The target was the HTH cro/C1-type domain-containing protein.

Target sequence: MSIGKNIKKLRDKHNLSQKEFGEIAGVSDKAVSTWEKELKEPRMGAIQKIADHFRILKSDIIEDQDTKVTHIRPNQPEIKNNCKAVPLLGAIAAGDPLEMVAAEEWINVPVEITDCHPHAFLLRVVGDSMSKIIPPNMLALIDPDVEIKNGDIAAVAVNGFDATLKRFYRFQDGITLEPESYNPEYKTQFFDSKAQEHTPVVVKGKLVWYMAPLNVKF

Starting minibinder: MSKEQKLLREIYERSEEKEKLDPEEGIEFLEVVIDKAKKHPEQPRIAFVGSPGKNEENEMYQIAKELSDFDTLEEQIEYAEELLEEYKAQR

Predicted structure:
């Protein structure tokens, strides 16, 4: 049994008591003891806390290290497909504070990007309101966790409609959404406090990266 | 709108002014999450999308962020079941 052994090895490596290890994992010293004796396995919440604290993979805790192939190449550059699947959303429904999505499509994005933006999602760019910056049909990576600063490009839903990309500015008297397009028909929009009572402006996140779709044509 | 999304909206609206869910709200939320996940076993995980507005500290939203940290649907289900048991114990 590998999980209990892996926990014991990790605790010993860091010279921690079962109580100290339990504090990291959010459990009692007795729970840690039962894990090490292989009487019970840690729950996923505990596994996640352990992995986060020690900056290791959950597989380093879960998998049998005696037979694990992944420890095999110390002298090779580790060229894994260092990607994480990111959900591609066709359009974001505006208005709901929380939505569960079984996304129809998942796109592999390099971990160098996803590690910086762990909760990011992709939106397909519809229209050309930001065409000077991002062409239509590109996949825009949106980070919902980043505070929006003046001049950032944000995915913004206005009055419950699907989100679009705009430059975002907060002034003393309101919010400005500025397109950046070769198409002159797009207009800058301003929403003072009164306008926002009737026309909610909801920021979905910051544009932090983009990519071409896998089937792009030139 | 799906039945699941209606239930999520109703739970959120009842908890909107609170940072913490009461046990019944937690149970209802996590049952919806687990049901959604089990209906979609082909997904690598369930994605959570939304804008909490001024309620960034709302526990429902924070749990969704925690769930989003997992790499697999199986891990998400296991964690959601852990939390469900914790809320049931508080009842």
């Amino acid at each position: 049994m590998s999980i209990g052994k892996n926990i014991k090895k990790l605790r010993d490596k860091h010279n921690l008591s079962q109580k100290e290890f339990g504090e990291i994992a959010g459990v009692s010293d007795k729970a840690v003891s039962t894990w090490e004796k292989e009487l019970k396995e840690p729950r996923m919440g505990a596994i996640q806390k352990i992995a986060d604290h020690f900056r290791i993979l959950k597989s380093d805790i879960i998998e049998d290290q005696d037979t694990k192939v992944t420890h095999i190449r110390p002298n090779q550059p580790e060229i894994k497909n260092n990607c994480k699947a990111v959900p591609l959303l066709g359009a974001i429904a505006a208005g709901d504070p929380l939505e569960m999505v079984a996304a129809e499509e998942w796109i592999n994005v390099p971990v160098e990007i996803t590690d910086c933006h762990p909760h990011a999602f992709l939106l397909r760019v519809v229209g050309d309101s930001m065409s000077k910056i991002i062409p239509p049909n590109m996949l825009a990576l949106i980070d919902p966790d980043v505070e929006i600063k003046n001049g950032d490009i944000a995915a913004v839903a206005v009055n419950g409609f699907d989100a679009t990309l705009k430059r975002f500015y907060r002034f003393q008297d309101g919010i400005t959404l500025e397109p950046e397009s070769y198409n002159p028909e797009y207009k800058t929009q301003f929403f003072d406090s009164k306008a926002q009572e009737h026309t909610p402006v909801v920021v979905k996140g910051k544009l932090v990266w983009y990519m071409a779709p896998l089937n792009v044509k030139f | 709108m799906s039945k699941e999304q209606k239930l999520l909206r109703e739970i959120y609206e009842r908890s909107e002014e609170k940072e913490k869910l009461d046990p019944e709200e937690g149970i209802e939320f996590l049952e919806v999450v687990i049901d959604k996940a089990k209906k979609h076993p082909e997904q690598p995980r369930i994605a959570f999308v939304g804008s909490p507005g001024k309620n960034e500290e709302n526990e429902m939203y924070q749990i969704a962020k925690e769930l989003s940290d997992f790499d697999t649907l199986e891990e998400q289900i296991e964690y959601a079941e852990e939390l469900l048991e914790e809320y049931k114990a508080q009842r």

All structures and binding effects described here were computed, and none was measured.

The first mutant, G50N, changed a binder loop glycine that only grazed the target's Asp96, Pro97 and Leu98. Predicted affinity stayed about the same, so the starting design remained the current lead. The asparagine brushed target Pro97, Leu98, Pro144 and Lys204, probably too lightly to matter.

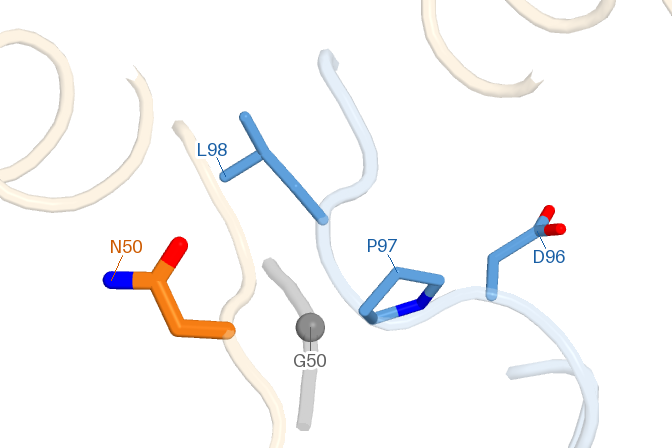
G50N beside target Asp96, Pro97 and Leu98, with the old residue in gray, the new one in orange and the target's residues in blue. The close-ups each come from a single predicted structure, whose polar contacts are dashed; some don't hold up in repeat predictions, and the text doesn't count them.

In helix 1, Q5K replaced a glutamine that hydrogen-bonded to target Asp96 and the Leu98 backbone while resting against Glu99. The edit was predicted to be harmless but no help, and was dropped. Lysine gave up those hydrogen bonds for a salt bridge with Glu99, apparently an even trade.

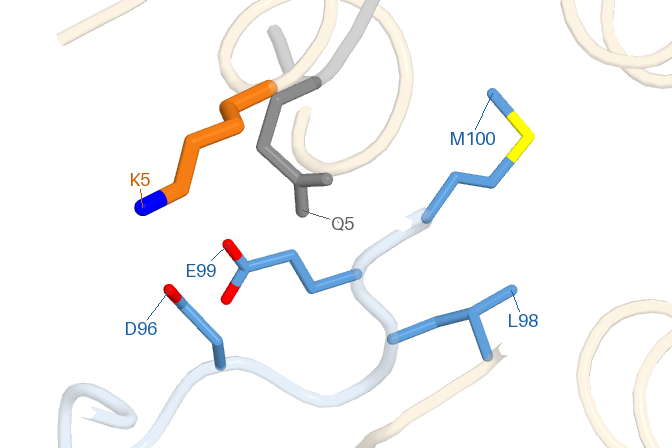
Q5K with target Asp96, Leu98, Glu99 and Met100.

K36R exchanged a helix 2 lysine, which lay against target Met100, for arginine. This mutant was expected to bind about as well as the current lead, which stayed in place. Arginine also lay against Met100, suggesting that one long, positively charged side chain served much like the other.

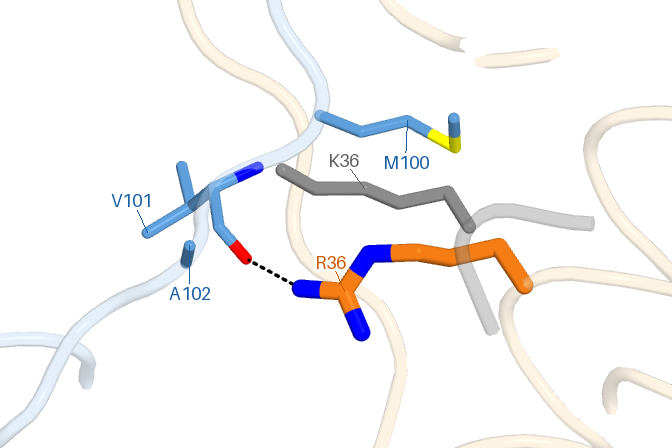
K36R near target Met100, Val101 and Ala102.

E82S shortened a helix 4 glutamate that touched target Arg43 and hydrogen-bonded to the backbone of Met44 and Gly45. No real change in affinity was predicted, and the edit was set aside. Serine had no lasting contact with the target, so the glutamate's interactions probably contributed little.

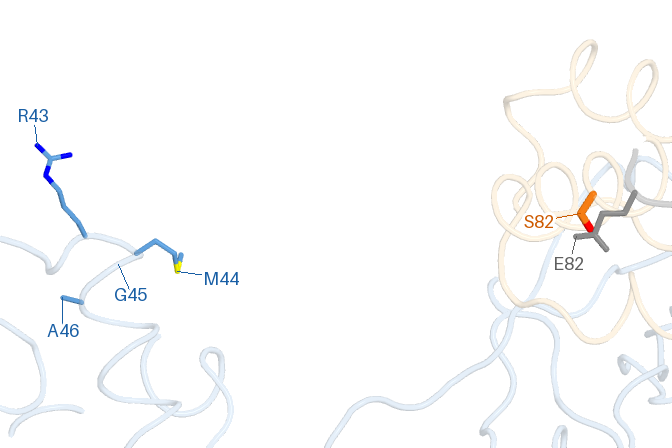
E82S with target Arg43, Met44, Gly45 and Ala46.

P52I put isoleucine in place of a binder loop proline that skimmed target Pro97. It was predicted to be neutral and was not kept. Isoleucine found no steady partner, and a hydrophobic side chain generally offers little unless it becomes buried.

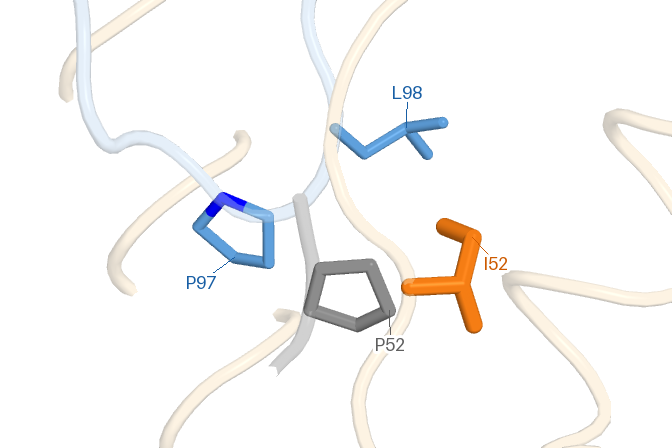
P52I near target Pro97 and Leu98.

K36F+V49I altered both the binder lysine against target Met100 and a valine in the binder's strand, which touched target Leu89 and Val101 and shared a backbone hydrogen bond with Glu99. The double mutant was expected to be a stronger binder and became the current lead. Its Phe36 spread across target Met100, Val101 and Ala102, while its Ile49 kept the valine's contacts and also reached target Phe121. Fuller hydrophobic packing was a plausible cause, although Phe121 contact had also appeared in mutants that retained valine. Neither edit was tried alone, so the credit belonged to the pair.

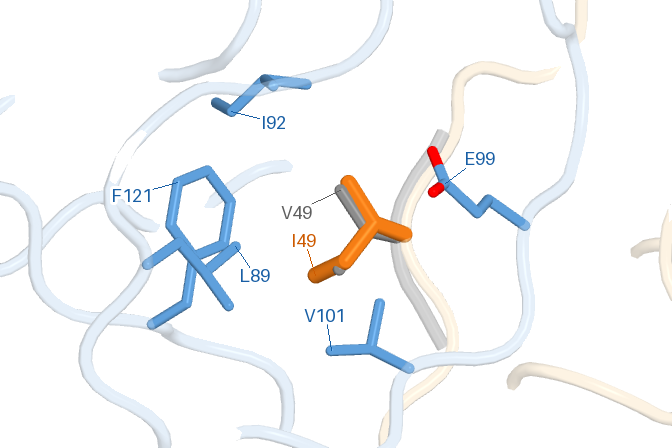
V49I among target Leu89, Ile92, Glu99, Val101 and Phe121.

On that background, D69Y replaced a helix 3 aspartate that touched and hydrogen-bonded to target His119. Modelled affinity hardly moved, and the aspartate was retained. Tyrosine leaned on target Pro118 instead, perhaps making up in packing for the lost polar contact.

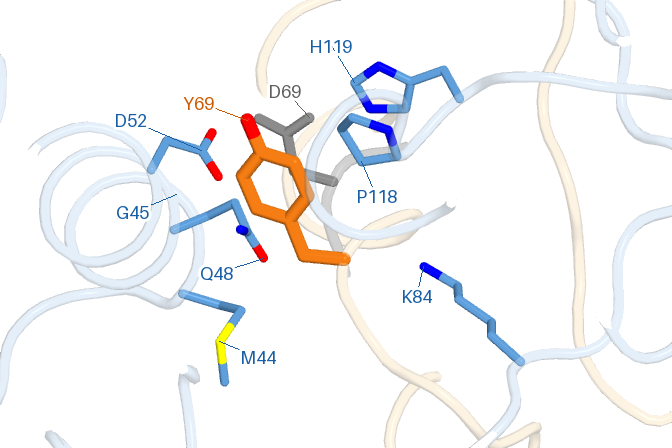
D69Y with nearby target residues, including Lys84, Pro118 and His119.

Also in helix 3, Y61A removed an aromatic ring in marginal contact with target Leu98 and Asp145. The loss was predicted to be harmless, though it brought no gain and was not carried forward. Alanine made no steady contact, which implied that the ring had supplied little.

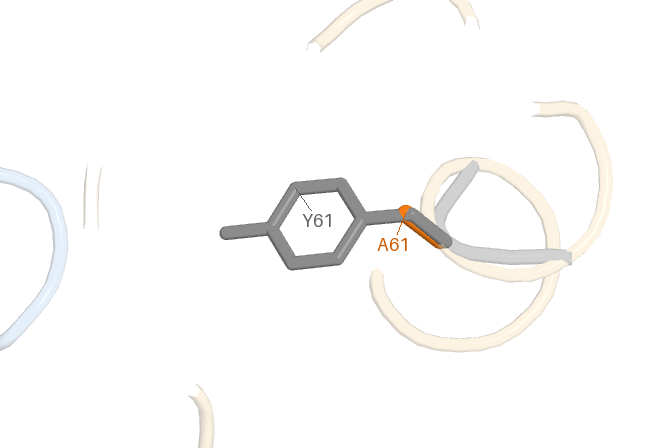
Y61A, with the old binder laid onto the new pose and no target residue close enough to draw.

L8F enlarged a helix 1 leucine that sat against target Leu98, Glu99 and Met100. This edit was expected to enhance affinity, and it joined the current lead. Phenylalanine touched the same residues, and its broad ring may have covered them more fully. The surroundings shifted too: binder Arg9 moved its salt bridge from target Asp96 to Glu99, binder Ile49 lost contact with target Val101, and binder Ser51 lost its backbone hydrogen bond to target Pro97.

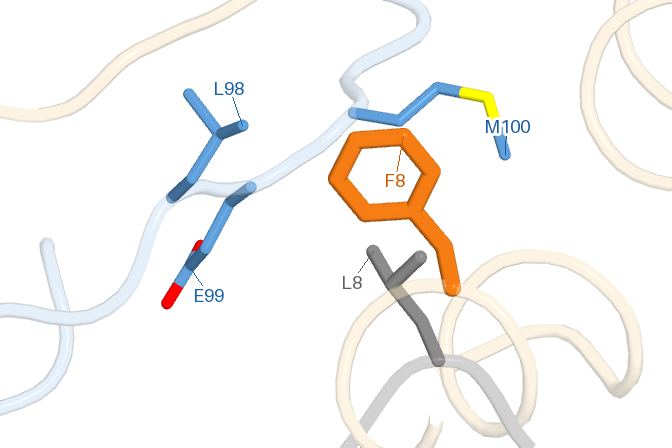
L8F against target Leu98, Glu99 and Met100.

D35N removed the charge from a helix 2 aspartate with no stable contact across the interface. Predicted binding was essentially unchanged, and the current lead stood. Asparagine likewise stayed clear of the target, which probably explained the indifference.

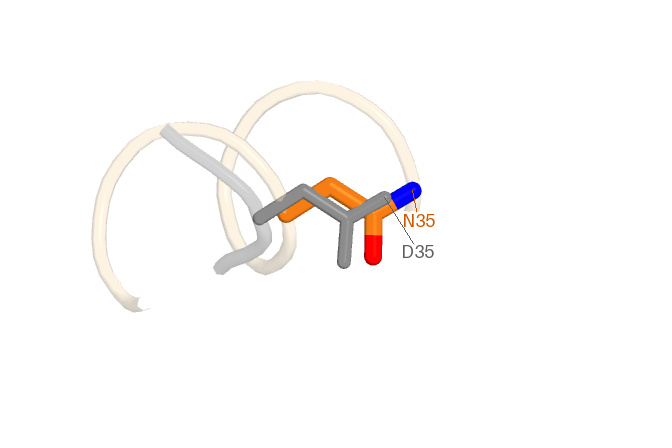
D35N, with no target residue near enough to show.

M60Q made a helix 3 position more polar, where methionine had lightly touched target Leu98. The mutant was expected to be neither a stronger nor a weaker binder and was passed over. Glutamine kept the same glancing contact, seemingly too slight for polarity to count.

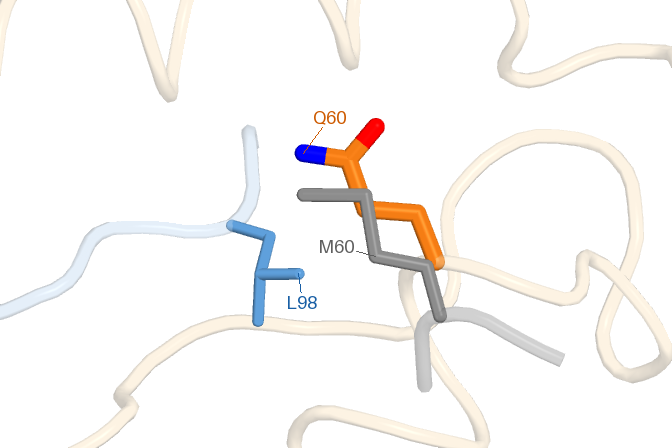
M60Q beside target Leu98.

E82L introduced leucine for the helix 4 glutamate that engaged target Arg43 and the backbone of Met44 and Gly45. The predicted effect was negligible, so glutamate stayed. Leucine met target Leu39, while binder Phe70, Glu75 and Glu78 lost interactions with target Gln48, Lys58 and Met44, respectively. Together with E82S, this suggested that contacts with the target's N-terminal region were dispensable.

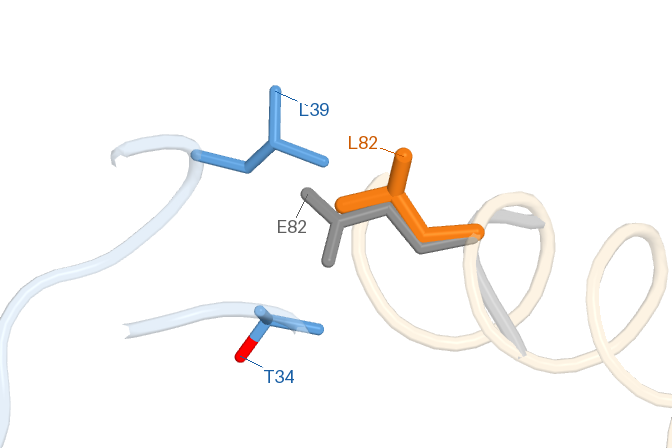
E82L near target Thr34 and Leu39, with the old binder laid onto the new pose.

K54A trimmed a binder loop lysine that had no consistent contact with the target. The resulting mutant was expected to be a far stronger binder and took over as the current lead. Alanine itself only grazed target Pro97. Binder Arg9 returned its salt bridge from target Glu99 to Asp96, but binder Glu13 also approached the like-charged Asp96, and binder Val33 and Pro44 lost contact with target Met100 and Ala85, respectively. These contacts did not explain so large a gain. Removing a long, charged side chain may have helped the loop settle against the target.

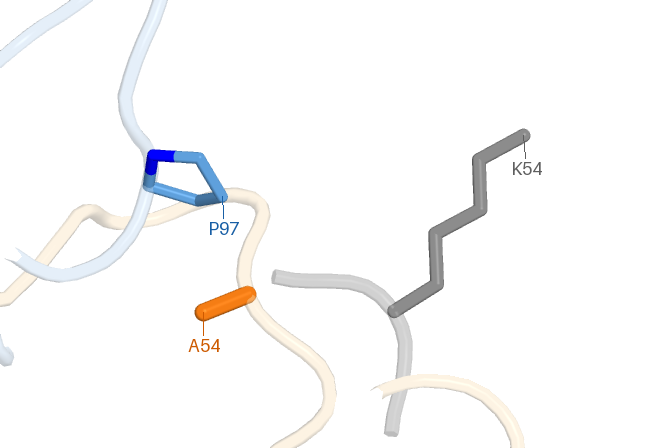
K54A near target Pro97, with the old binder laid onto the new pose.

D22S changed another binder loop residue, an aspartate without a steady target partner. It was predicted to make little difference and was left out. Serine found no partner either, consistent with a position outside the interface.

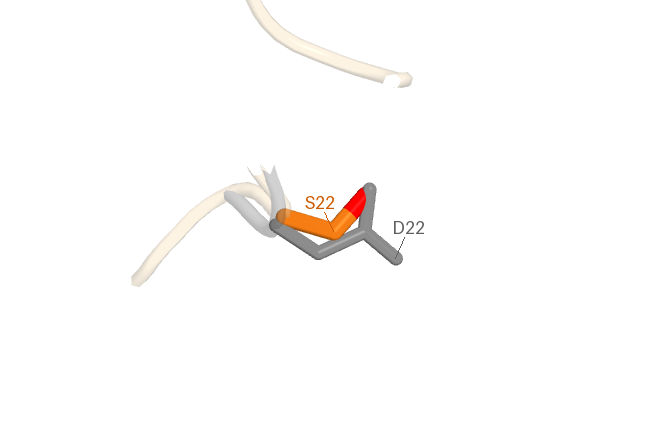
D22S, with the old binder laid onto the new pose and no target residue within drawing range.

In the binder's strand, A47F replaced an alanine that nestled against target Pro87 and Trp106 and shared a backbone hydrogen bond with Val101. The edit was expected to reduce affinity sharply and was rejected. Phenylalanine kept the hydrogen bond and touched target Pro87, Val101, His119 and Phe121, but no longer Trp106. Binder Pro52 also came away from target Pro144 and Gly205. Despite its added contacts, the ring was probably too bulky to let the strand and the following loop sit well.

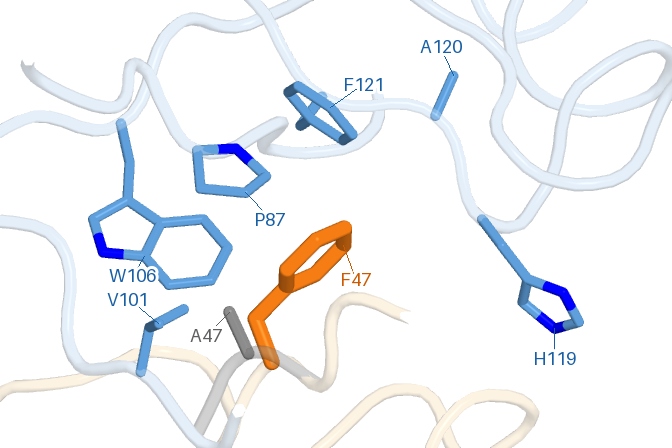
A47F among target Pro87, Val101, Trp106, His119 and Phe121.

A47L put a branched aliphatic side chain in place of that same alanine beside target Pro87 and Trp106. It too was predicted to be very harmful, and alanine was kept. Leucine preserved the backbone hydrogen bond and touched target Pro87, Val101 and Ala103, again missing Trp106. Binder Arg45 lost its hydrogen bond to the target's Ala85 backbone, and binder Pro52 left target Pro144. Both substitutions pointed to a site with room for only a small side chain.

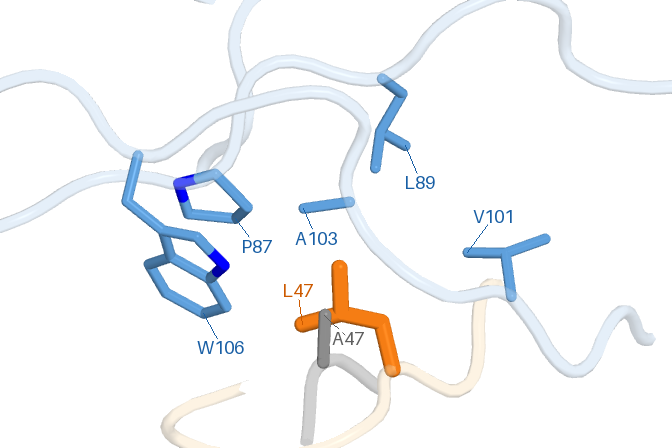
A47L among target Pro87, Leu89, Val101, Ala103 and Trp106.

The best design overall carried L8F+K36F+V49I+K54A and was expected to be a far stronger binder than the start, with a confidently predicted interface.

Its sequence was: MSKEQKLFREIYERSEEKEKLDPEEGIEFLEVVIDFAKKHPEQPRIAFIGSPGANEENEMYQIAKELSDFDTLEEQIEYAEELLEEYKAQR

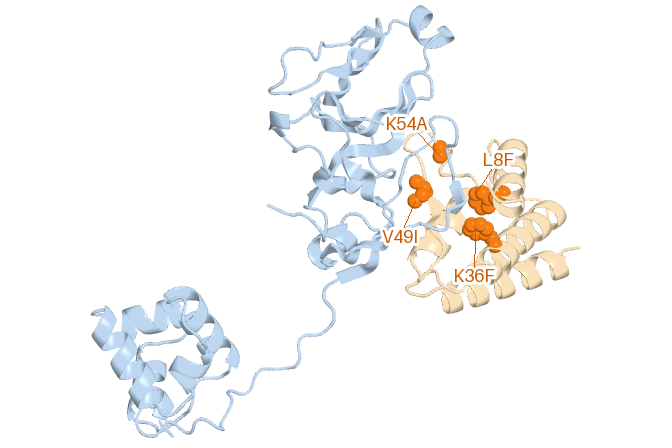
The whole final complex, with the target in pale blue, the binder in pale orange and the side chains of L8F+K36F+V49I+K54A as orange spheres.

The predictions favored a binder built around the target's stretch from Asp96 to Trp106. The binder's strand paired with it through backbone hydrogen bonds from positions 47 and 49 to target Val101 and Glu99, with binder Gln43, Arg45 and Ser51 adding hydrogen bonds on either side. Large hydrophobic side chains were preferred around this pairing: phenylalanine at binder position 8 over target Leu98 to Met100, and the combination of phenylalanine at 36, over Met100 to Ala102, with isoleucine at 49, against Leu89 and Phe121.

Elsewhere, the predictions favored small residues, with alanine at binder position 47 against target Pro87 and Trp106, and alanine in the binder's loop at 54. The choices to avoid were a bulky side chain at 47 and lysine at 54. Swapping polar contacts, or editing the binder at 22, 35, 60, 61, 69 and 82, offered little predicted benefit with the residues tried.